Scientist: The target is a hemerythrin-like metal-binding protein from Terriglobia, possibly just one domain of it, and the binder is a 90-residue minibinder.

Target sequence: MTDMPLFKWTKAHAVFVNEVDAQHQNLFRMADELHRAILGGADTARTLELLKALIAAAEDHFTYEERLMRASEYAAYPWHKQQHDTVRKRAAQFVPRIESGEGEAAILLLEFLSGWLKDHTSLTDRMLGAHLRNYYRLRSLAS

Starting binder: DEDKLSKEELEDIFKEMKKILKKQKKEALEEIKKAPDPKEKKKTKKKAKKELEDLKDAFVSFMDLLENGEEFIEEIKKMVKEIIEELEEQ

Structure prediction before any mutation:
Amino acid sequence: MTDMPLFKWTKAHAVFVNEVDAQHQNLFRMADELHRAILGGADTARTLELLKALIAAAEDHFTYEERLMRASEYAAYPWHKQQHDTVRKRAAQFVPRIESGEGEAAILLLEFLSGWLKDHTSLTDRMLGAHLRNYYRLRSLAS
Amino acid sequence: DEDKLSKEELEDIFKEMKKILKKQKKEALEEIKKAPDPKEKKKTKKKAKKELEDLKDAFVSFMDLLENGEEFIEEIKKMVKEIIEELEEQ
């Protein structure tokens, strides 16, 4: 058993589309920052500050990917978006719980996100990356 | 390179695709069962069928981009066809 951080971006997470990979790396960094802050004893105000920044960045990222999927007519767009919507819903449920001072609510949300990321990057992101690379290659050949 | 995978890696991808299809089937059956009337049931079936066809197309396209991935394409198509037939029987 390795003692890996919950949120560490590695080459295995790459989808080989530069802006997507950059946004993924930033989201992993922000999630890791929040996780470390909680383990280090951050109070509710600091925890919420970091969480709301992460949620905003995730929303921007999801919107960006969904725009690319629509523009490239990605067949699995509804299925991929549904996975994003699961995170949107869970984050919306957890923010009020953290604001109310519920103990461990923030760490429970982060554990959910860690598991979600494992599933999402396993095949879903790889498929999107392959689709986008092929889409860009074909557009390059057509011009 | 990212398109060159071992036989074991291809089999792992295919196994995960099957898991996803089984989950999509379960969710579709639950939504069809929850439909409040025959009109909504028909609408739900149509939506579920389209989502499965789109997912099949994405899986097939992905496997087709992978070296030796084409050996799994017919099984993917067969599995989706069988799921859609089961949904139509609801």
């Amino acid at each position: 058993m390795t003692d890996m951080p919950l949120f560490k971006w590695t080459k295995a997470h790459a989808v080989f589309v530069n802006e997507v990979d950059a946004q993924h790396q930033n989201l992993f960094r922000m999630a890791d920052e929040l996780h470390r802050a909680i383990l280090g004893g951050a109070d509710t105000a600091r925890t919420l500050e970091l969480l709301k920044a992460l949620i905003a960045a995730a929303e921007d990222h999801f919107t960006y990917e969904e725009r690319l999927m629509r523009a490239s007519e990605y067949a699995a767009y509804p299925w991929h978006k549904q996975q994003h919507d699961t995170v949107r819903k869970r984050a919306a449920q957890f923010v009020p719980r953290i604001e109310s001072g519920e103990g461990e609510a923030a760490i429970l949300l982060l554990e959910f996100l860690s598991g979600w990321l494992k599933d999402h990057t396993s095949l879903t992101d790889r498929m999107l990356g392959a689709h986008l690379r092929n889409y860009y290659r074909l557009r390059s050949l057509a011009s | 390179d990212e398109d060159k995978l071992s036989k074991e890696e291809l089999e792992d991808i295919f196994k995960e695709m099957k898991k996803i299809l089984k989950k999509q089937k379960k969710e579709a059956l639950e939504e069809i069962k929850k439909a409040p009337d025959p009109k909504e049931k028909k609408k739900t079936k149509k939506k579920a069928k389209k989502e499965l066809e789109d997912l099949k197309d994405a899986f097939v396209s992905f496997m087709d981009l992978l070296e030796n991935g084409e050996e799994f394409i017919e099984e993917i198509k067969k599995m989706v066809k069988e799921i859609i037939e089961e949904l139509e029987e609801q």

What is the site like?

Colleague: It is mostly helical. The target's Trp79, Leu123 and Met127 offer nonpolar surface, bordered by polar Gln82, Asp119, Ser122, Arg126 and Arg133 and a loop from Tyr74 to Ala76. All the structures and effects we discuss come from computation, not measurement.

Scientist: Each trial is compared with the parent, the best design so far. What does A58S/F62Y do in the binder's second helix?

Colleague: The prediction is essentially unchanged. Ser58 adds a hydrogen bond to the backbone of target Ala76. Tyr62 keeps the phenylalanine's contacts with target Leu123, Met127 and Ala130 but loses Arg126. Neither edit is kept.

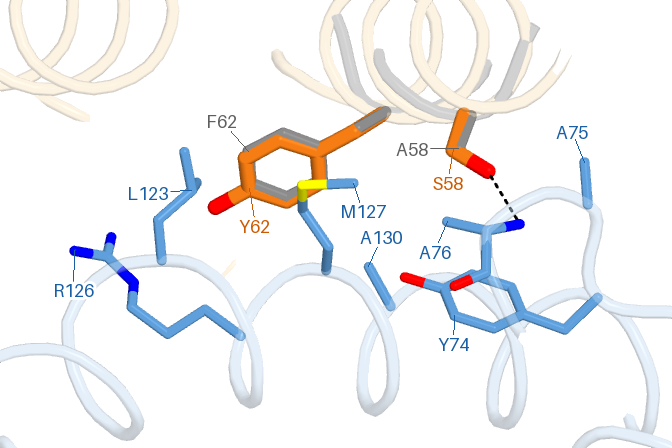
F62Y and A58S near target Ala76, Leu123 and Met127, with old side chains gray, new ones orange and target residues blue. Each close-up shows one of several predicted models, with close polar atoms joined by dashes; only those that persist from model to model count as bonds in the text.

Scientist: And L5I/F62L, which involves the binder's opening loop too?

Colleague: It comes out level, so the parent stays. The binder adopts a different pose, with Leu62 against target Tyr74 and His131, and position 5 moving from the edge of Arg126 onto Ala130. The aromatic ring may help set the original pose.

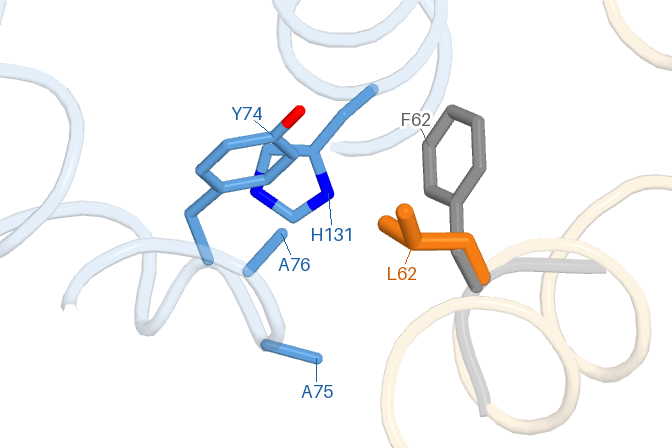
F62L near target Tyr74 and His131, with the old binder laid onto the new pose.

Scientist: What about E16M/Q24H, in the first helix?

Colleague: Predicted binding is about the same, and both are dropped. Met16 trades the glutamate's hydrogen bond to target Ser122 for nonpolar contact and still touches Leu123. His24 only grazes target Trp79, as the glutamine does.

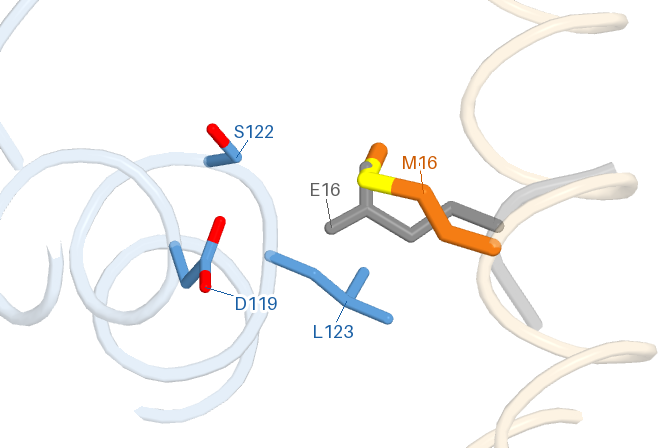
E16M beside target Asp119, Ser122 and Leu123.

Scientist: How does E2P/E16R/E51K/F62W fare?

Colleague: It comes out ahead in the prediction and becomes the parent. Arg16 keeps the hydrogen bond to target Ser122 and adds one to the backbone of Asp119, plausibly through its longer reach. Trp62 lays a broader ring over target Leu123, Arg126 and Met127. In the opening loop, Pro2 gives up a salt bridge to target Arg133 but still rests against it and Phe16. Lys51, in the second helix, just reaches target Gln82. The credit can't be divided among these edits.

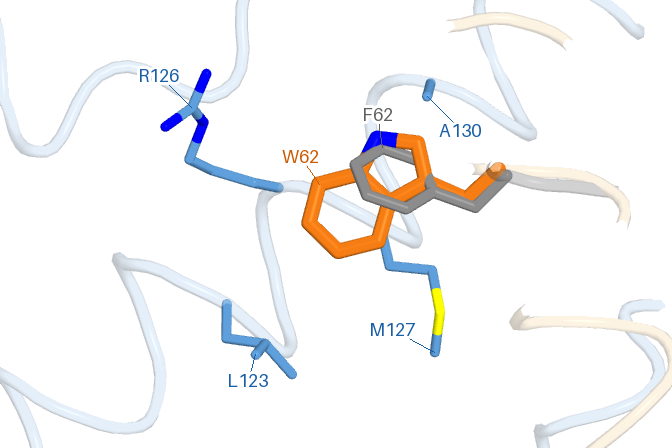
F62W among target Leu123, Arg126, Met127 and Ala130.

Scientist: What happens with L5N/D54N?

Colleague: The calculation has no real preference, and the parent stands. Asn5 and the backbone of binder Pro2 gain hydrogen bonds to target Arg126, while Asn54, in the second helix, only skims the area around target Ala75. The extra bonds may merely replace bonds to water.

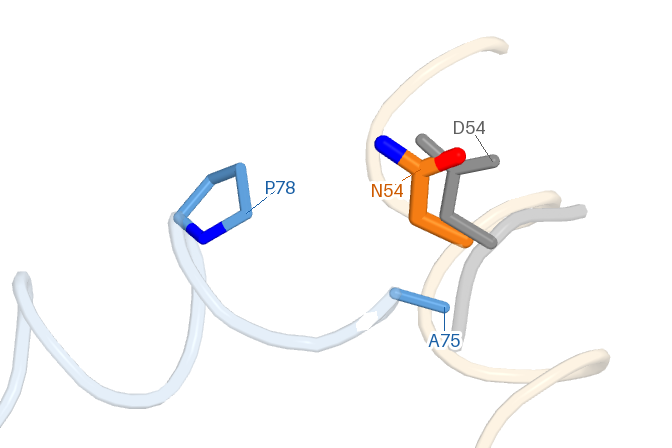
D54N near target Ala75 and Pro78.

Scientist: And R16S/K51H/L55M/D57L?

Colleague: That is strongly disfavored by the calculation. Ser16 loses the arginine's hydrogen bonds to target Asp119 and Ser122, probably because it is too short. In the second helix, His51 remains marginal, Met55 keeps the leucine's contact with target Trp79, and Leu57 settles against Ala75. Position 16 is the likeliest cause, though it isn't tested alone.

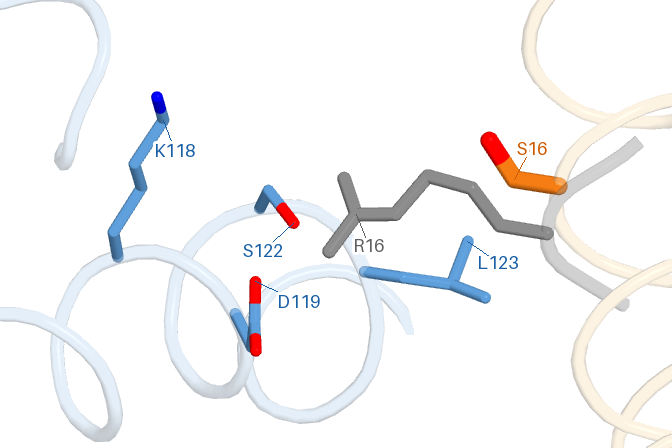
R16S near target Asp119, Ser122 and Leu123.

Scientist: What does L52I/A58E do, both in the second helix?

Colleague: Predicted binding is stronger, and both edits carry forward. Where alanine touches only target Ala76 and Met127, Glu58 also extends along Tyr74 and Ala75 and hydrogen-bonds to the Ala75 backbone. A carboxylate suits a loop with exposed backbone amides. Binder Lys51 also gains contact with target Trp79. Position 52 has no steady target contact either way, so I suspect Glu58 matters more.

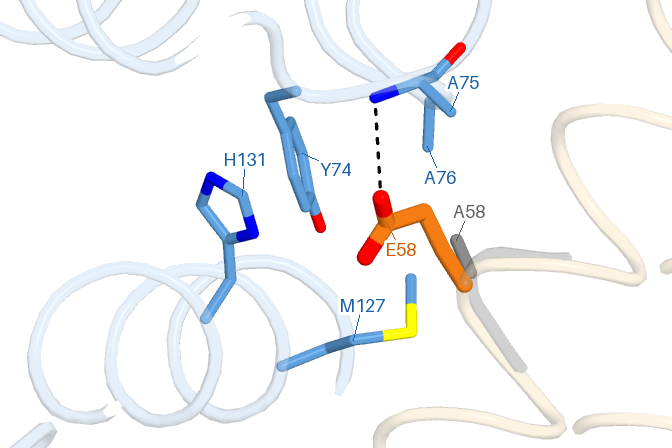
A58E near target Tyr74, Ala75, Ala76 and Met127.

Scientist: How about D3E/D54G?

Colleague: This is expected to be a stronger binder, and it becomes the parent. Glu3, in the opening loop, keeps the aspartate's salt bridge to target Arg133. Gly54 has less contact with target Ala75 than its aspartate does. The contacts don't explain the gain.

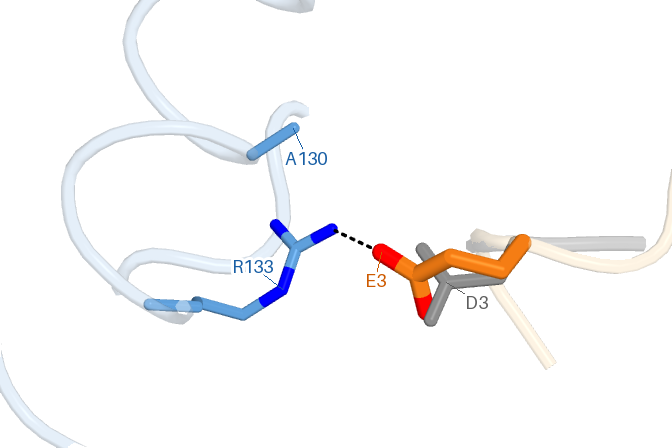
D3E near target Ala130 and Arg133.

Scientist: What comes of F59M/W62Y/D64A/L65V, all along the second helix?

Colleague: It ties with the parent in the prediction and isn't kept. Tyr62 covers the same target residues as tryptophan. Met59 has only light contact with target Met127, the smaller Val65 retreats from Ala130 and Asn134, and position 64 stays off the interface. The salt bridge from binder Glu3 also goes, so the design seems to tolerate some loosening here.

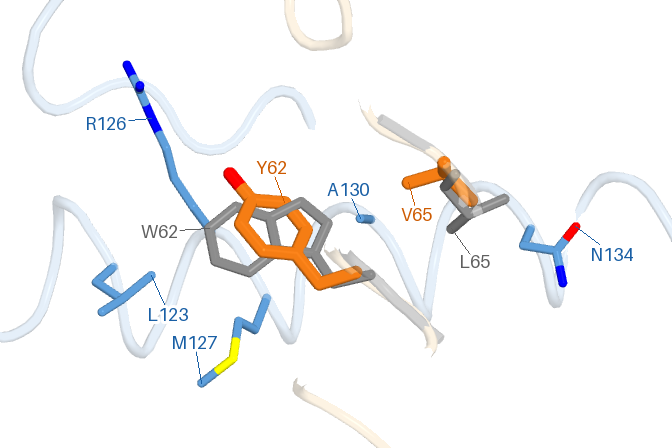
W62Y and L65V near target Leu123, Met127, Ala130 and Asn134.

Scientist: And R16T/M17V/Q24I/L65I, mostly in the first helix?

Colleague: It falls far behind in the prediction. The pose shifts, and Thr16 touches target Leu123 without the arginine's hydrogen bonds. Val17 meets target Met127 and Ile24 stays on Trp79, but Ile65 leaves the interface. Binder Glu9 replaces Glu3 as the partner of target Arg133. Losing Arg16 may again contribute, although the shift blurs the cause.

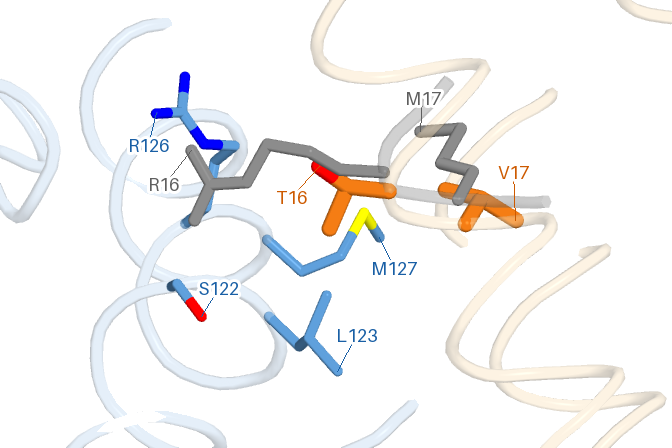
R16T and M17V near target Ser122, Leu123 and Met127, with the old binder laid onto the new pose.

Scientist: What is the result for R16A/L55F/E58R/L65I?

Colleague: Predicted binding is much weaker. The binder takes another pose, with Ala16 making no hydrogen bonds and Arg58 leaving the target's loop for Trp79. The bulkier Phe55 spans target Trp79 and Leu123, while Ile65 leaves Ala130 and Asn134. Removing the polar anchors at 16 and 58 together could explain the rearrangement.

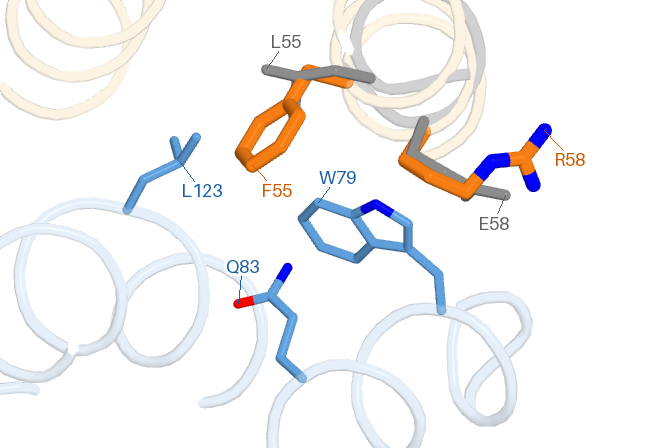
E58R and L55F near target Trp79, Gln83 and Leu123, with the old binder laid onto the new pose.

Scientist: How does E27A/L55M/D57N/F59E do?

Colleague: The calculation disfavors it heavily. No reliable pose emerges, so I can only reason from the parent. There, first-helix Glu27 hydrogen-bonds to target Gln82, Leu55 lies against Trp79, Asp57 grazes Ala75 and Phe59 rests on Met127. Alanine can't make that bond, and a charge at 59 would probably sit poorly against methionine.

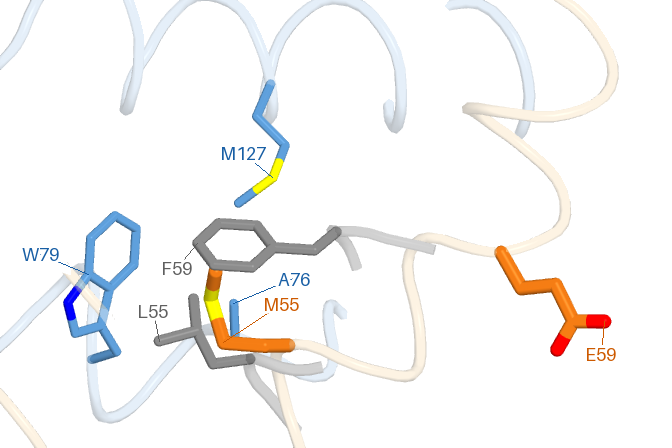
L55M and F59E near target Trp79 and Met127, with the variant laid onto the earlier design's pose.

Scientist: What about K42E/W62Y/L65D/K77E?

Colleague: It comes out behind in the prediction. Binder positions 42 and 77, in the second and third helices, make no steady target contact, and Tyr62 keeps the tryptophan's partners. Asp65 hydrogen-bonds to target Asn134 but gives up the leucine's nonpolar contact with Ala130. Binder Arg16 and Ile20 also slip off target Leu123. Since tyrosine at 62 is tolerated in earlier trials, I suspect Asp65 or the added negative charge.

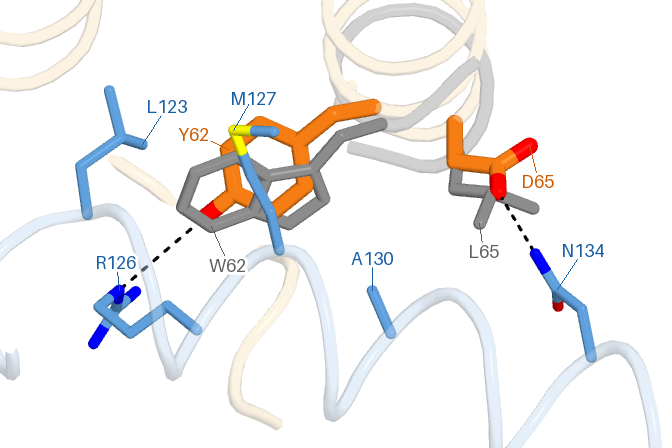
W62Y and L65D near target Met127, Ala130 and Asn134.

Scientist: And I13T/E58F?

Colleague: It is expected to be a far weaker binder. The model can't place it with confidence. In the parent, first-helix Ile13 only brushes target Leu123 and Arg126, whereas Glu58 bonds to the Ala75 backbone. A phenyl ring can't supply that bond and may crowd the loop, though Thr13 could also disturb the binder's own core.

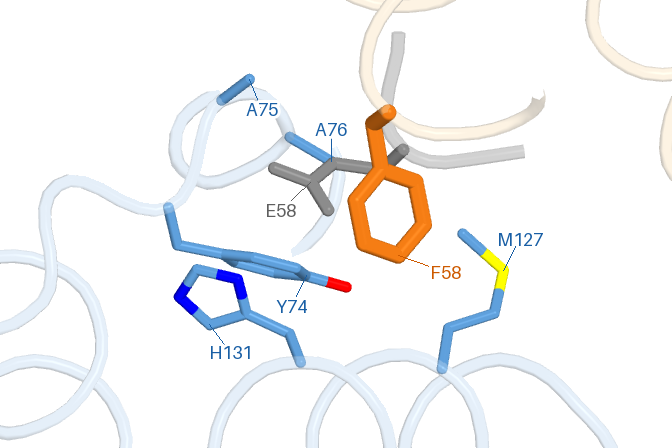
E58F near target Tyr74, Ala75, Ala76 and Met127.

Scientist: What does L55A/W62Y give?

Colleague: Predicted binding is far weaker. Ala55 still touches target Trp79, and binder Phe59 now meets that ring, but binder Ile20 and Gln24 lose it. Tyr62 and Ile20 both lose target Leu123. Given the earlier tyrosine variants, the smaller side chain at 55 is the likelier cause, perhaps because leucine supports the packing around Trp79.

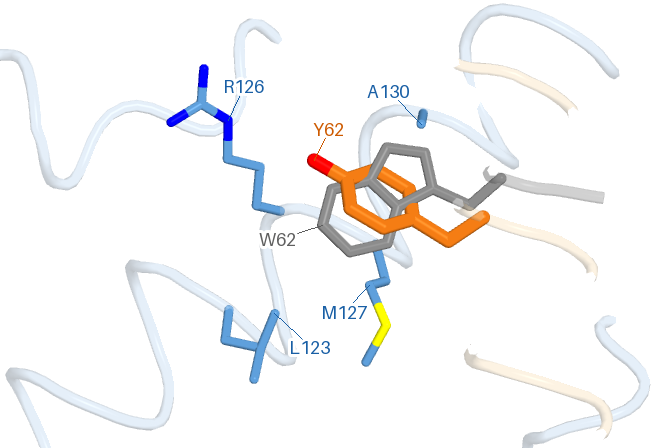
W62Y near target Leu123, Arg126, Met127 and Ala130.

Scientist: How about E27L/E58D?

Colleague: That lands well behind the parent in the prediction. Leu27 can't make the glutamate's hydrogen bond to target Gln82. Asp58 keeps its loop contacts and even adds a bond to the backbone of target Ala76. This points toward position 27, although the shorter acid could also draw the helix into a poorer fit.

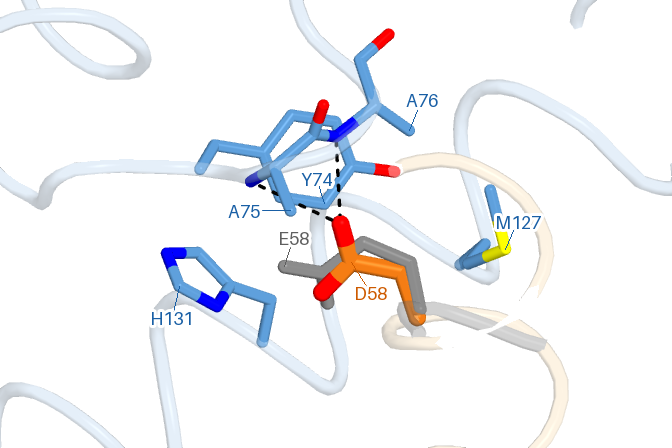
E58D near target Tyr74, Ala75, Ala76 and Met127.

Scientist: Which design is best overall?

Colleague: The one carrying E2P/D3E/E16R/E51K/L52I/D54G/A58E/F62W. It is far ahead of the start in the prediction, and its modelled interface is confident.

Final binder: DPEKLSKEELEDIFKRMKKILKKQKKEALEEIKKAPDPKEKKKTKKKAKKKIEGLKDEFVSWMDLLENGEEFIEEIKKMVKEIIEELEEQ

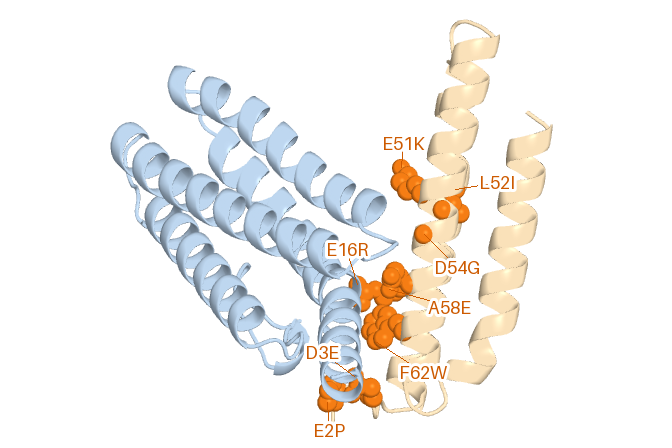
The whole final complex, with the target pale blue, the binder pale orange and side chains that differ from the start as orange spheres.

Scientist: So what does this target want from a binder?

Colleague: The predictions favor a nonpolar center with polar anchors around it. In the center, binder Ile20 and Leu55 meet target Trp79, Phe59 meets Met127, and an aromatic ring at 62, tryptophan or apparently tyrosine, covers Leu123, Arg126 and Met127. Leu65 extends that patch to Ala130.

Around it, they favor long polar side chains: binder Arg16 for target Ser122 and the Asp119 backbone, Glu58 for the Ala75 backbone, and Glu27 and Lys51 for Gln82. Binder Pro2 and Glu3 meet target Arg133, though that salt bridge seems dispensable.

They disfavor designs with short side chains at binder position 16, alanine at 55, arginine or phenylalanine at 58, nonpolar residues at 27, or acids at 59 or 65. Those edits all come in combinations, so each warning is an inference, and an extra hydrogen bond is no guarantee of stronger predicted binding.